The target is a DUF7668 domain-containing protein.

Target sequence: MGIFDDFEYKEKCQNEEKVIEVLKKILRAIHLNNYRDIMDCVDGLEVDDVRELLEYIYDSLQLNDFDKIDEYGVECNFHPNYEYSQLQVYEFNDQTGFAVEYQMTSDSELVDLTLQLEFLYNEDGYKITSIDVDPG

Starting minibinder: SEFWRRLYELIDRWLERVREYLERKAKKRGIDPEEQYRKTLELAEEFLRTVDPSVSAKEAIEELIAKAREEISRPMMEAAYR

Nothing here has been measured: the structures and all effects on binding are computed predictions.

The first step makes three swaps in the binder: Arg17His and Tyr21Arg on helix 1, and Glu63Asp on helix 3. Arg17 forms a salt bridge with target Asp112 and touches Ser60 and Pro135. Tyr21 hydrogen-bonds to target Gln116 and lies across Val133 to Pro135, while Glu63 only grazes target Phe78 and Tyr82. Together the swaps are predicted to compromise affinity, so the starting design remains the parent, the best so far on which each step builds. The variant has no reliable pose to inspect, though losing the Tyr21 ring is a plausible cost.

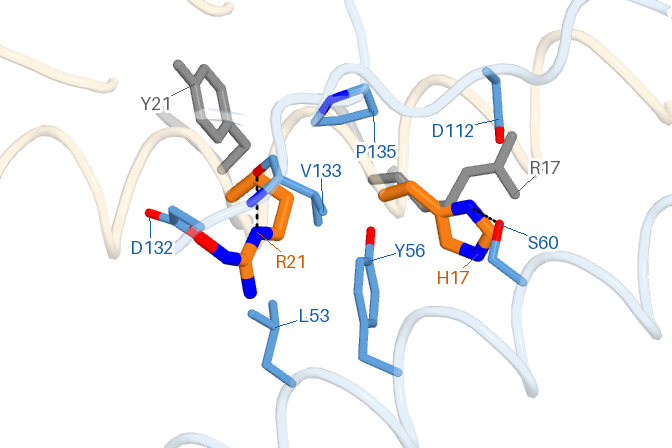
Tyr21Arg and Arg17His near target Tyr56, Asp112 and Pro135, with old side chains gray, new ones orange and target residues blue. Dashes in these pictures mark polar contacts in a single prediction; the text counts only contacts that most of the models share.

Next come Arg13Glu on helix 1 and Ala79Gly on helix 3. Arg13 brushes target Leu63 and Asn64, and Ala79 just reaches target Asn93. This variant is predicted to be strongly affinity-lowering and is dropped. It cannot be placed with confidence, and such light contacts do not explain so large a loss. The charge reversal might matter, as might glycine's tendency to loosen a helix.

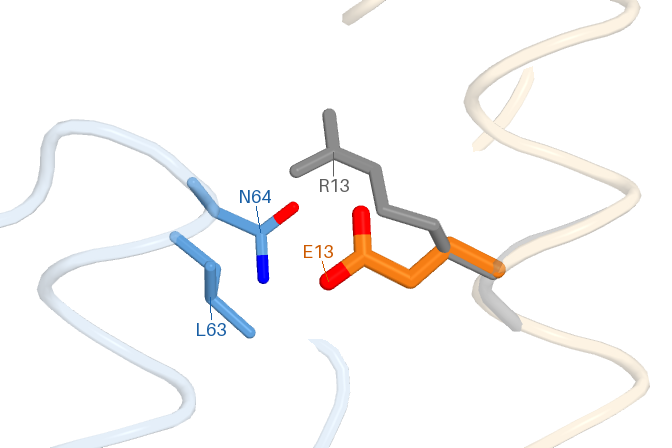
Arg13Glu laid onto the parent's pose, beside target Leu63 and Asn64.

Lys58Glu reverses a helix 3 charge that pairs with target Glu109. Predicted binding holds steady, and the parent stays. Glu58 finds no lasting partner, and binder Glu62 now sits near the like-charged target Asp112. The salt bridge appears dispensable, as ion pairs open to water often are.

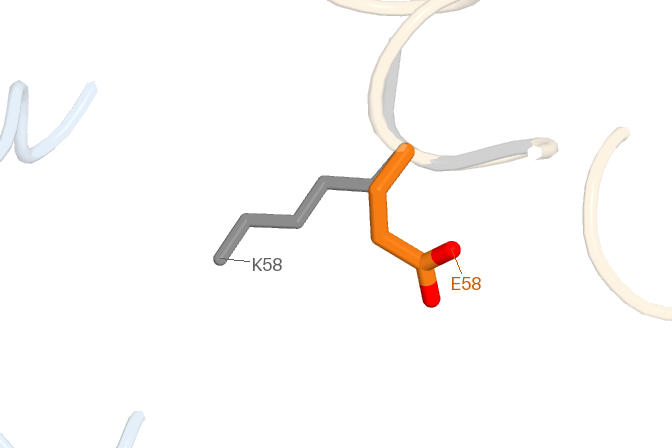
Lys58Glu, with the parent laid onto the new pose and no target residue close enough to draw.

Ile65Asn and Arg74Leu both fall on helix 3, where Ile65 rests against target Asp112 and Arg74 hydrogen-bonds to target Gln88. The pair is expected to compromise affinity severely and is not kept. No trustworthy pose emerges. One swap makes a hydrophobic contact residue polar and the other removes a hydrogen-bond donor, so either could be responsible.

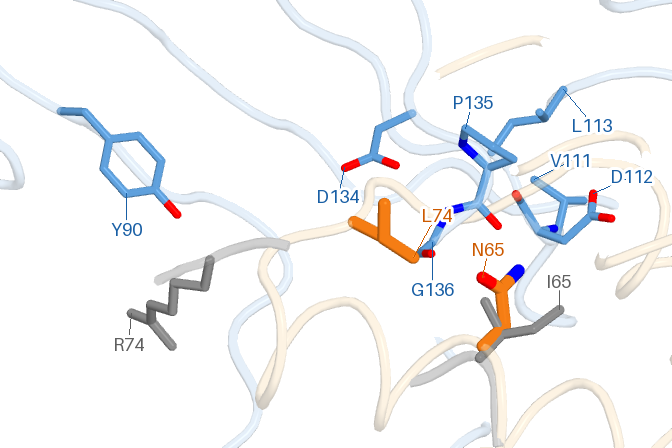
Arg74Leu and Ile65Asn laid onto the parent's pose, with target Tyr90, Asp112 and Gly136.

Glu62Met replaces a helix 3 acid that skims target Phe78 and Leu110. The variant is computed to be affinity-enhancing and becomes the parent. Met62 settles against target Leu110, and binder Glu70 picks up target Tyr84. A flexible, nonpolar side chain presumably suits the leucine better than a carboxylate does, particularly in a loop that has acids of its own.

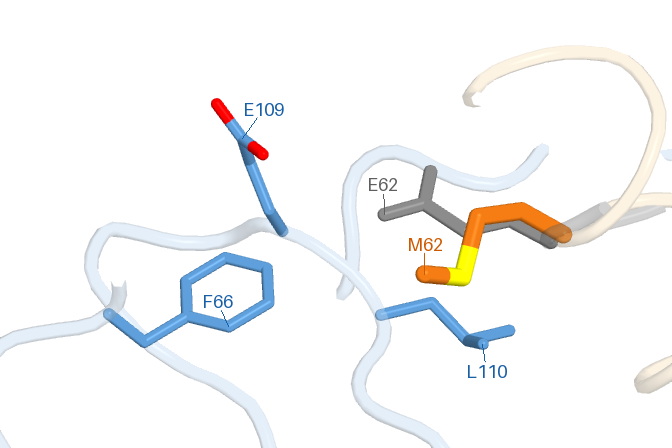
Glu62Met with target Phe66, Glu109 and Leu110.

On this background, Ala66Ser is paired with Arg74Leu. Along helix 3, Ala66 sits against target Phe78, and Arg74 now leans on target Tyr90. Modelled binding deteriorates sharply versus the parent, and both swaps are discarded. The pose is again too uncertain to read. Arg74Leu is common to two large losses and so is suspect, but a hydroxyl against the phenylalanine ring could also be costly.

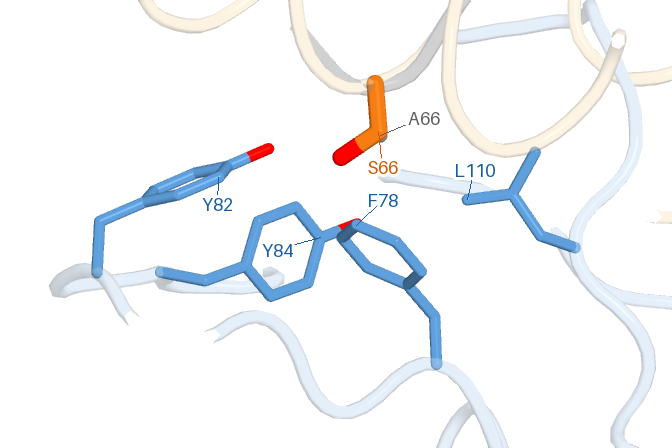
Ala66Ser laid onto the parent's pose, among target Phe78, Tyr82, Tyr84 and Leu110.

Ile61Tyr changes a helix 3 residue that has no consistent contact with the target. The swap is predicted to boost affinity greatly and is carried forward. Tyr61 lies against target Asp112 and hydrogen-bonds to it, probably because the longer side chain brings a donor within reach of the acid. Binder Met62 also gains target Phe66, and binder Met77 gains target Tyr90 and Glu101. These apparently outweigh losses elsewhere, including the salt bridge from binder Lys25 to target Asp132.

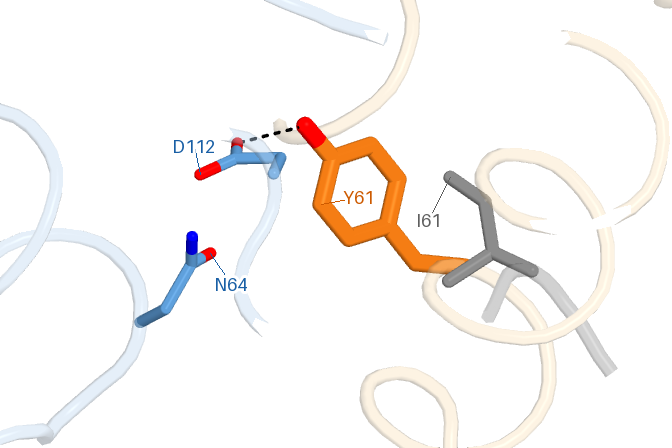
Ile61Tyr with target Asn64 and Asp112.

Tyr81Arg acts at the end of helix 3, where the tyrosine nestles among target Tyr90, Phe92 and Ala99 and hydrogen-bonds to Glu118. The variant is modelled as affinity-lowering, so Tyr81 stays. Arg81 still touches target Tyr90, and its backbone bonds to Asn93, but the other contacts go. This largely hydrophobic patch seems to prefer a ring to a charge, even with a glutamate nearby.

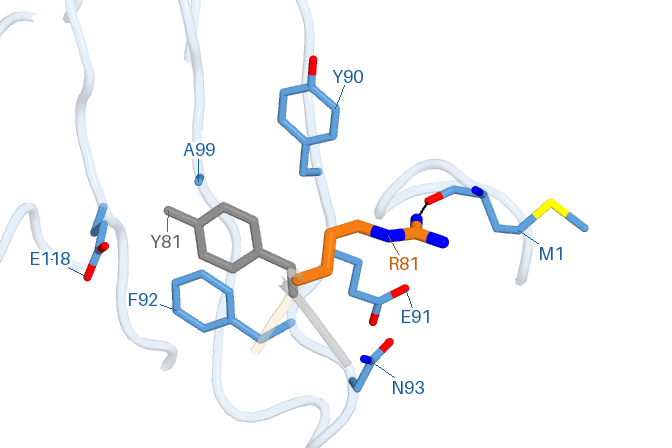
Tyr81Arg with target Tyr90, Phe92, Asn93, Ala99 and Glu118.

Arg82Met alters the binder's C-terminal residue, which holds target Asn93 through its backbone alone. Computed binding is level with the parent, which is retained. Met82 leans on target Tyr90, while binder Met62 trades target Phe66 for Asp112. A chain end is often mobile, which may be why the added packing counts for little.

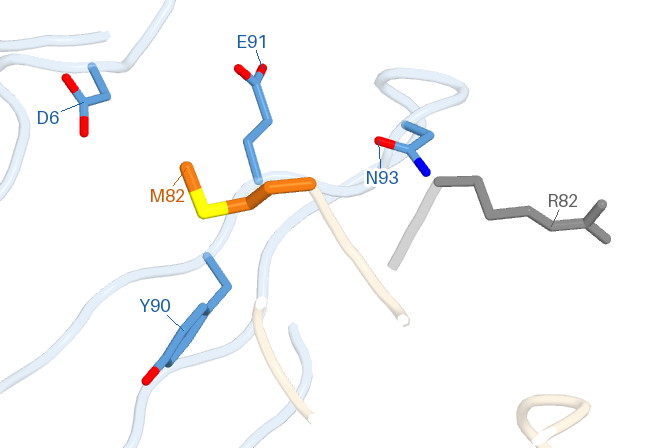
Arg82Met, with the parent laid onto the new pose, near target Tyr90, Glu91 and Asn93.

Met77Asn shortens a helix 3 side chain lying on target Tyr90 and Glu101. The swap is predicted to spare affinity and is not adopted. Asn77 hydrogen-bonds to target Glu101 and Asp134, and binder Tyr81 switches its hydrogen bond from target Glu118 to Glu101. It looks like an even exchange of packing for polar contacts.

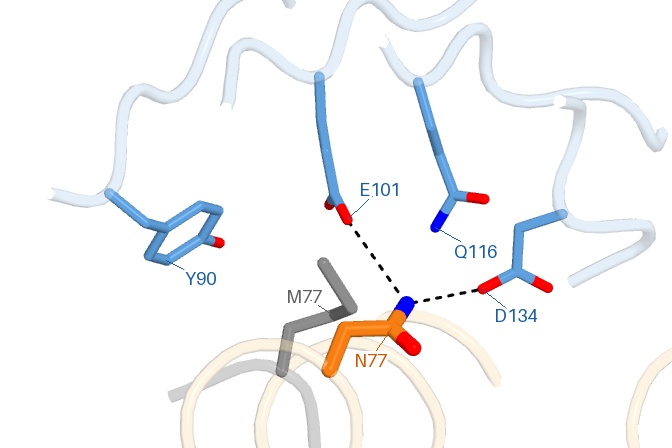
Met77Asn with target Tyr90, Glu101, Gln116 and Asp134.

Arg6Glu and Glu78Gln come together. Arg6, early in helix 1, bonds to the backbone of target Leu63, and Glu78 on helix 3 rests on target Tyr90. The variant is expected to be affinity-preserving, and the parent stands. Glu6 lets go of the target, while Gln78 keeps the tyrosine contact. The Arg6 bond thus seems minor, and position 78 may depend more on shape than on charge.

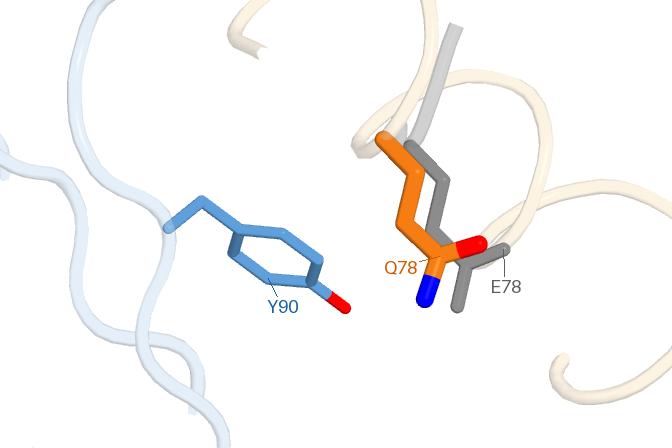
Glu78Gln beside target Tyr90.

Tyr21Ala removes the helix 1 ring that bonds to target Gln116 and covers Val133, Asp134 and Pro135. Predicted binding deteriorates versus the parent, so the tyrosine is kept. Ala21 reaches only target Pro135, and a new salt bridge from binder Lys25 to target Asp134 does not make up the difference. This single swap suggests that the tyrosine's breadth and hydroxyl matter, which also fits the earlier loss involving Tyr21Arg.

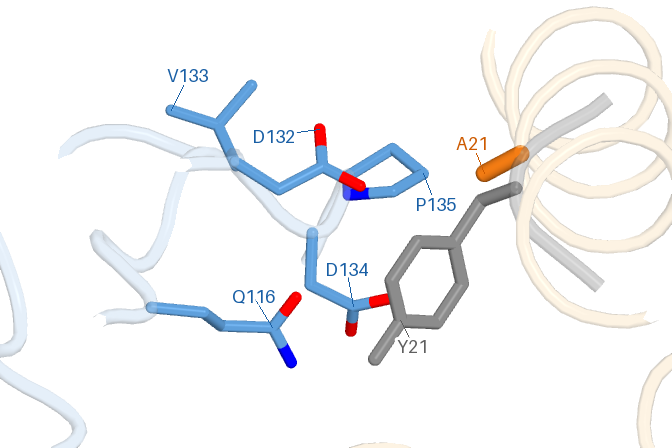
Tyr21Ala with target Gln116 and the stretch from Asp132 to Pro135.

Ala68Tyr and Glu70Ala both lie on helix 3. Ala68 scarcely reaches target Gly136, and Glu70 has no stable partner in this parent. The pair is computed to boost affinity and gives the new parent. Tyr68 covers target Gly136 and hydrogen-bonds to Asp134, whereas Ala70 only brushes target Tyr82. Binder Arg17 also gains hydrogen bonds to target Tyr56 and the Asp112 backbone. Another tyrosine reaching an aspartate is an appealing explanation, but neither swap is tested alone.

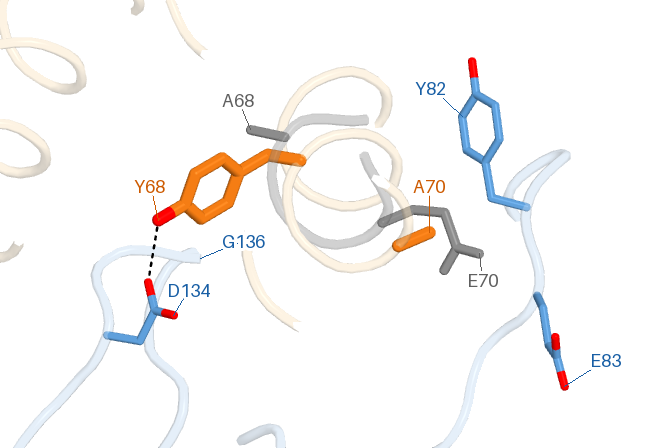
Ala68Tyr and Glu70Ala with target Tyr82, Glu83, Asp134 and Gly136.

Glu63Ile changes a helix 3 residue that by now lies against target Phe78 and Tyr82 and hydrogen-bonds to Asn81. The variant is modelled as affinity-preserving and is left aside. Ile63 keeps only target Phe78, while binder Ala66 gains contacts with both target rings, which may offset the loss.

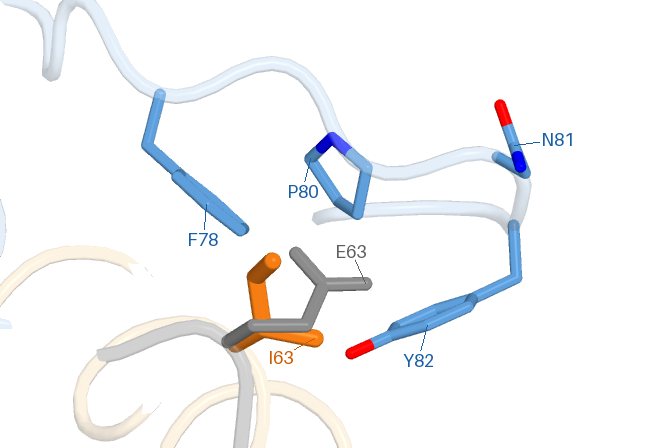
Glu63Ile with target Phe78, Pro80, Asn81 and Tyr82.

Val18Met lengthens a helix 1 side chain at the fringe of target Pro135. Expected binding holds steady, and the parent keeps its valine. Met18 does close onto the proline, and binder Tyr68 onto target Asp134. Binder Trp14 and Tyr21 already lie by that proline, so perhaps little remains to be gained there.

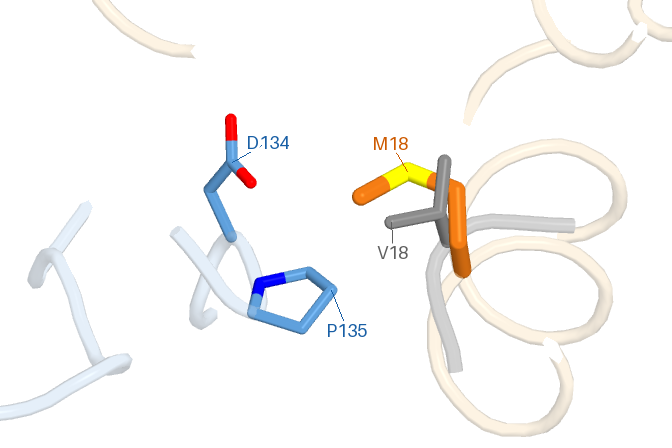
Val18Met with target Asp134 and Pro135.

Ala79Ile adds bulk late in helix 3, at a position with no persistent target contact. The swap is predicted to leave affinity about where it is and is not taken up. Ile79 does not engage the target either, which probably explains the indifference.

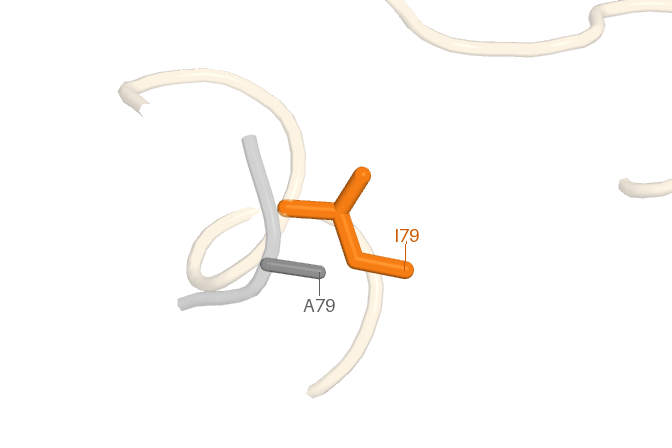
Ala79Ile, with no target residue near enough to draw.

Arg6His returns to the start of helix 1, where the arginine now only grazes target Asp65. This variant is computed to be affinity-preserving, and the parent is unchanged. His6 makes no lasting contact. As with Arg6Glu, the position behaves as though it is peripheral.

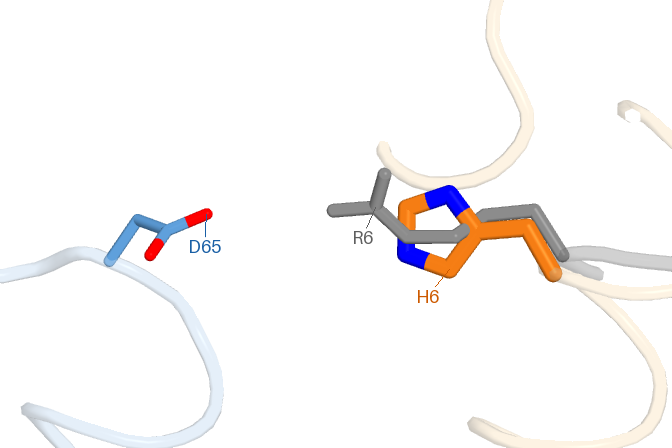
Arg6His beside target Asp65.

Arg17Asn and Arg29Tyr on helix 1 are combined with Ala70Glu, which restores the original helix 3 residue. Arg17 bonds to target Tyr56 and Asp112 and touches Pro135, Arg29 pairs with target Glu118, and Ala70 skims target Tyr82. Predicted binding improves over the parent, and all three swaps are carried forward. Asn17 fits against target Tyr56 and Pro135, Tyr29 hydrogen-bonds to target Glu118, and Glu70 rests on target Tyr82. Binder Glu9 and Leu10 now meet target Leu63, so helix 1 may seat more closely, repaying the lost salt bridges. The credit cannot be assigned to any one swap.

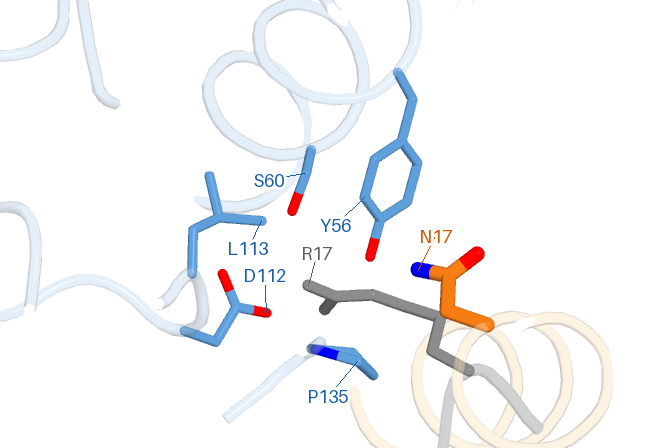
Arg17Asn with target Tyr56, Ser60, Asp112 and Pro135.

Asn17Trp and Ile65Tyr put a large ring on each of helices 1 and 3. Asn17 lies against target Tyr56 and Pro135, and Ile65 against target Asp112 and Gly136. The pair is predicted to compromise affinity heavily and is rejected. Trp17 touches target Tyr56 and Ser60 but leaves Pro135. Tyr65 spreads over target Leu110, Asp112, Pro135 and Gly136 and bonds to Leu113 and Thr114, while binder Arg69 loses target Gln103 and Gly136. These contacts do not readily explain the size of the drop, although the rings may crowd the target's C-terminus.

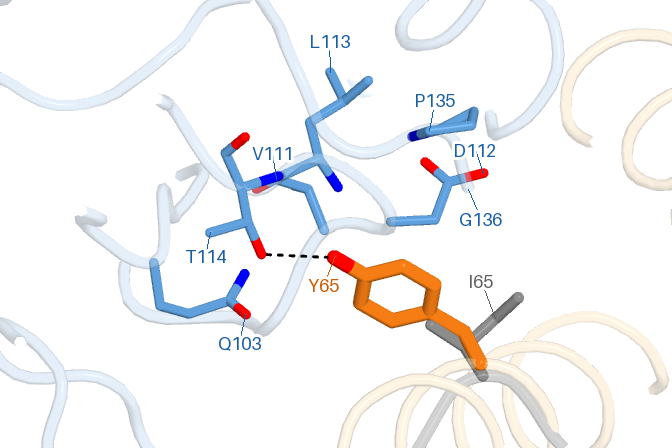
Ile65Tyr with target Gln103, Asp112, Leu113, Thr114, Pro135 and Gly136.

The best design overall carries Arg17Asn, Arg29Tyr, Ile61Tyr, Glu62Met and Ala68Tyr. It is predicted to bind far better than the start, through a confidently modelled interface.

Its sequence: SEFWRRLYELIDRWLENVREYLERKAKKYGIDPEEQYRKTLELAEEFLRTVDPSVSAKEAYMELIAKYREEISRPMMEAAYR

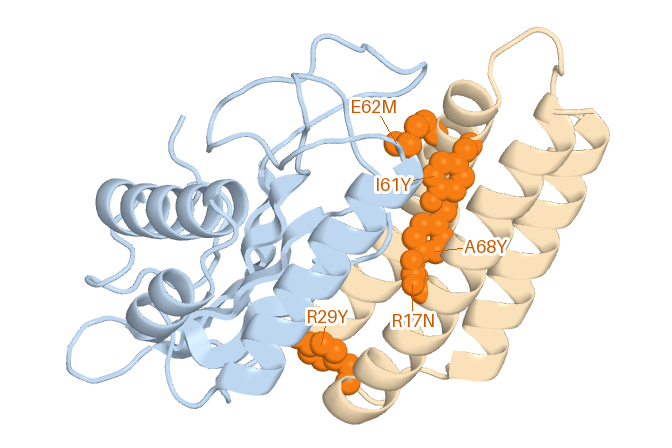
The whole final complex, with the target pale blue, the binder pale orange and side chains that differ from the start as orange spheres.

For this target, the predictions favor a binder whose helices 1 and 3 gather around the target's Asp112 and its C-terminal stretch, Asp132 to Gly136. Tyrosine suits this acidic surface, probably because it both packs and donates a hydrogen bond. Single swaps support binder Tyr61 at target Asp112, binder Tyr21 over target Gln116 and Val133 to Pro135, and binder Tyr81 among target Tyr90, Phe92 and Ala99. They also favor methionine over glutamate at binder position 62, beside target Leu110. Binder Tyr68 at target Asp134, Tyr29 at target Glu118 and a compact Asn17 at target Tyr56 belong in the preferred set too, though their support comes only from combinations.

The predictions argue against replacing binder Tyr21 with alanine or Tyr81 with arginine. With less certainty, since the swaps come in pairs, they favor keeping binder Ile65, Arg74, Arg13 and Ala66, and avoiding tryptophan at 17 and glycine at 79. Binder positions 6, 18, 58, 77, 78 and 82 tolerate the swaps tried. Additional contacts do not by themselves raise predicted affinity, and a ring seems most useful where the existing side chain falls short of the target.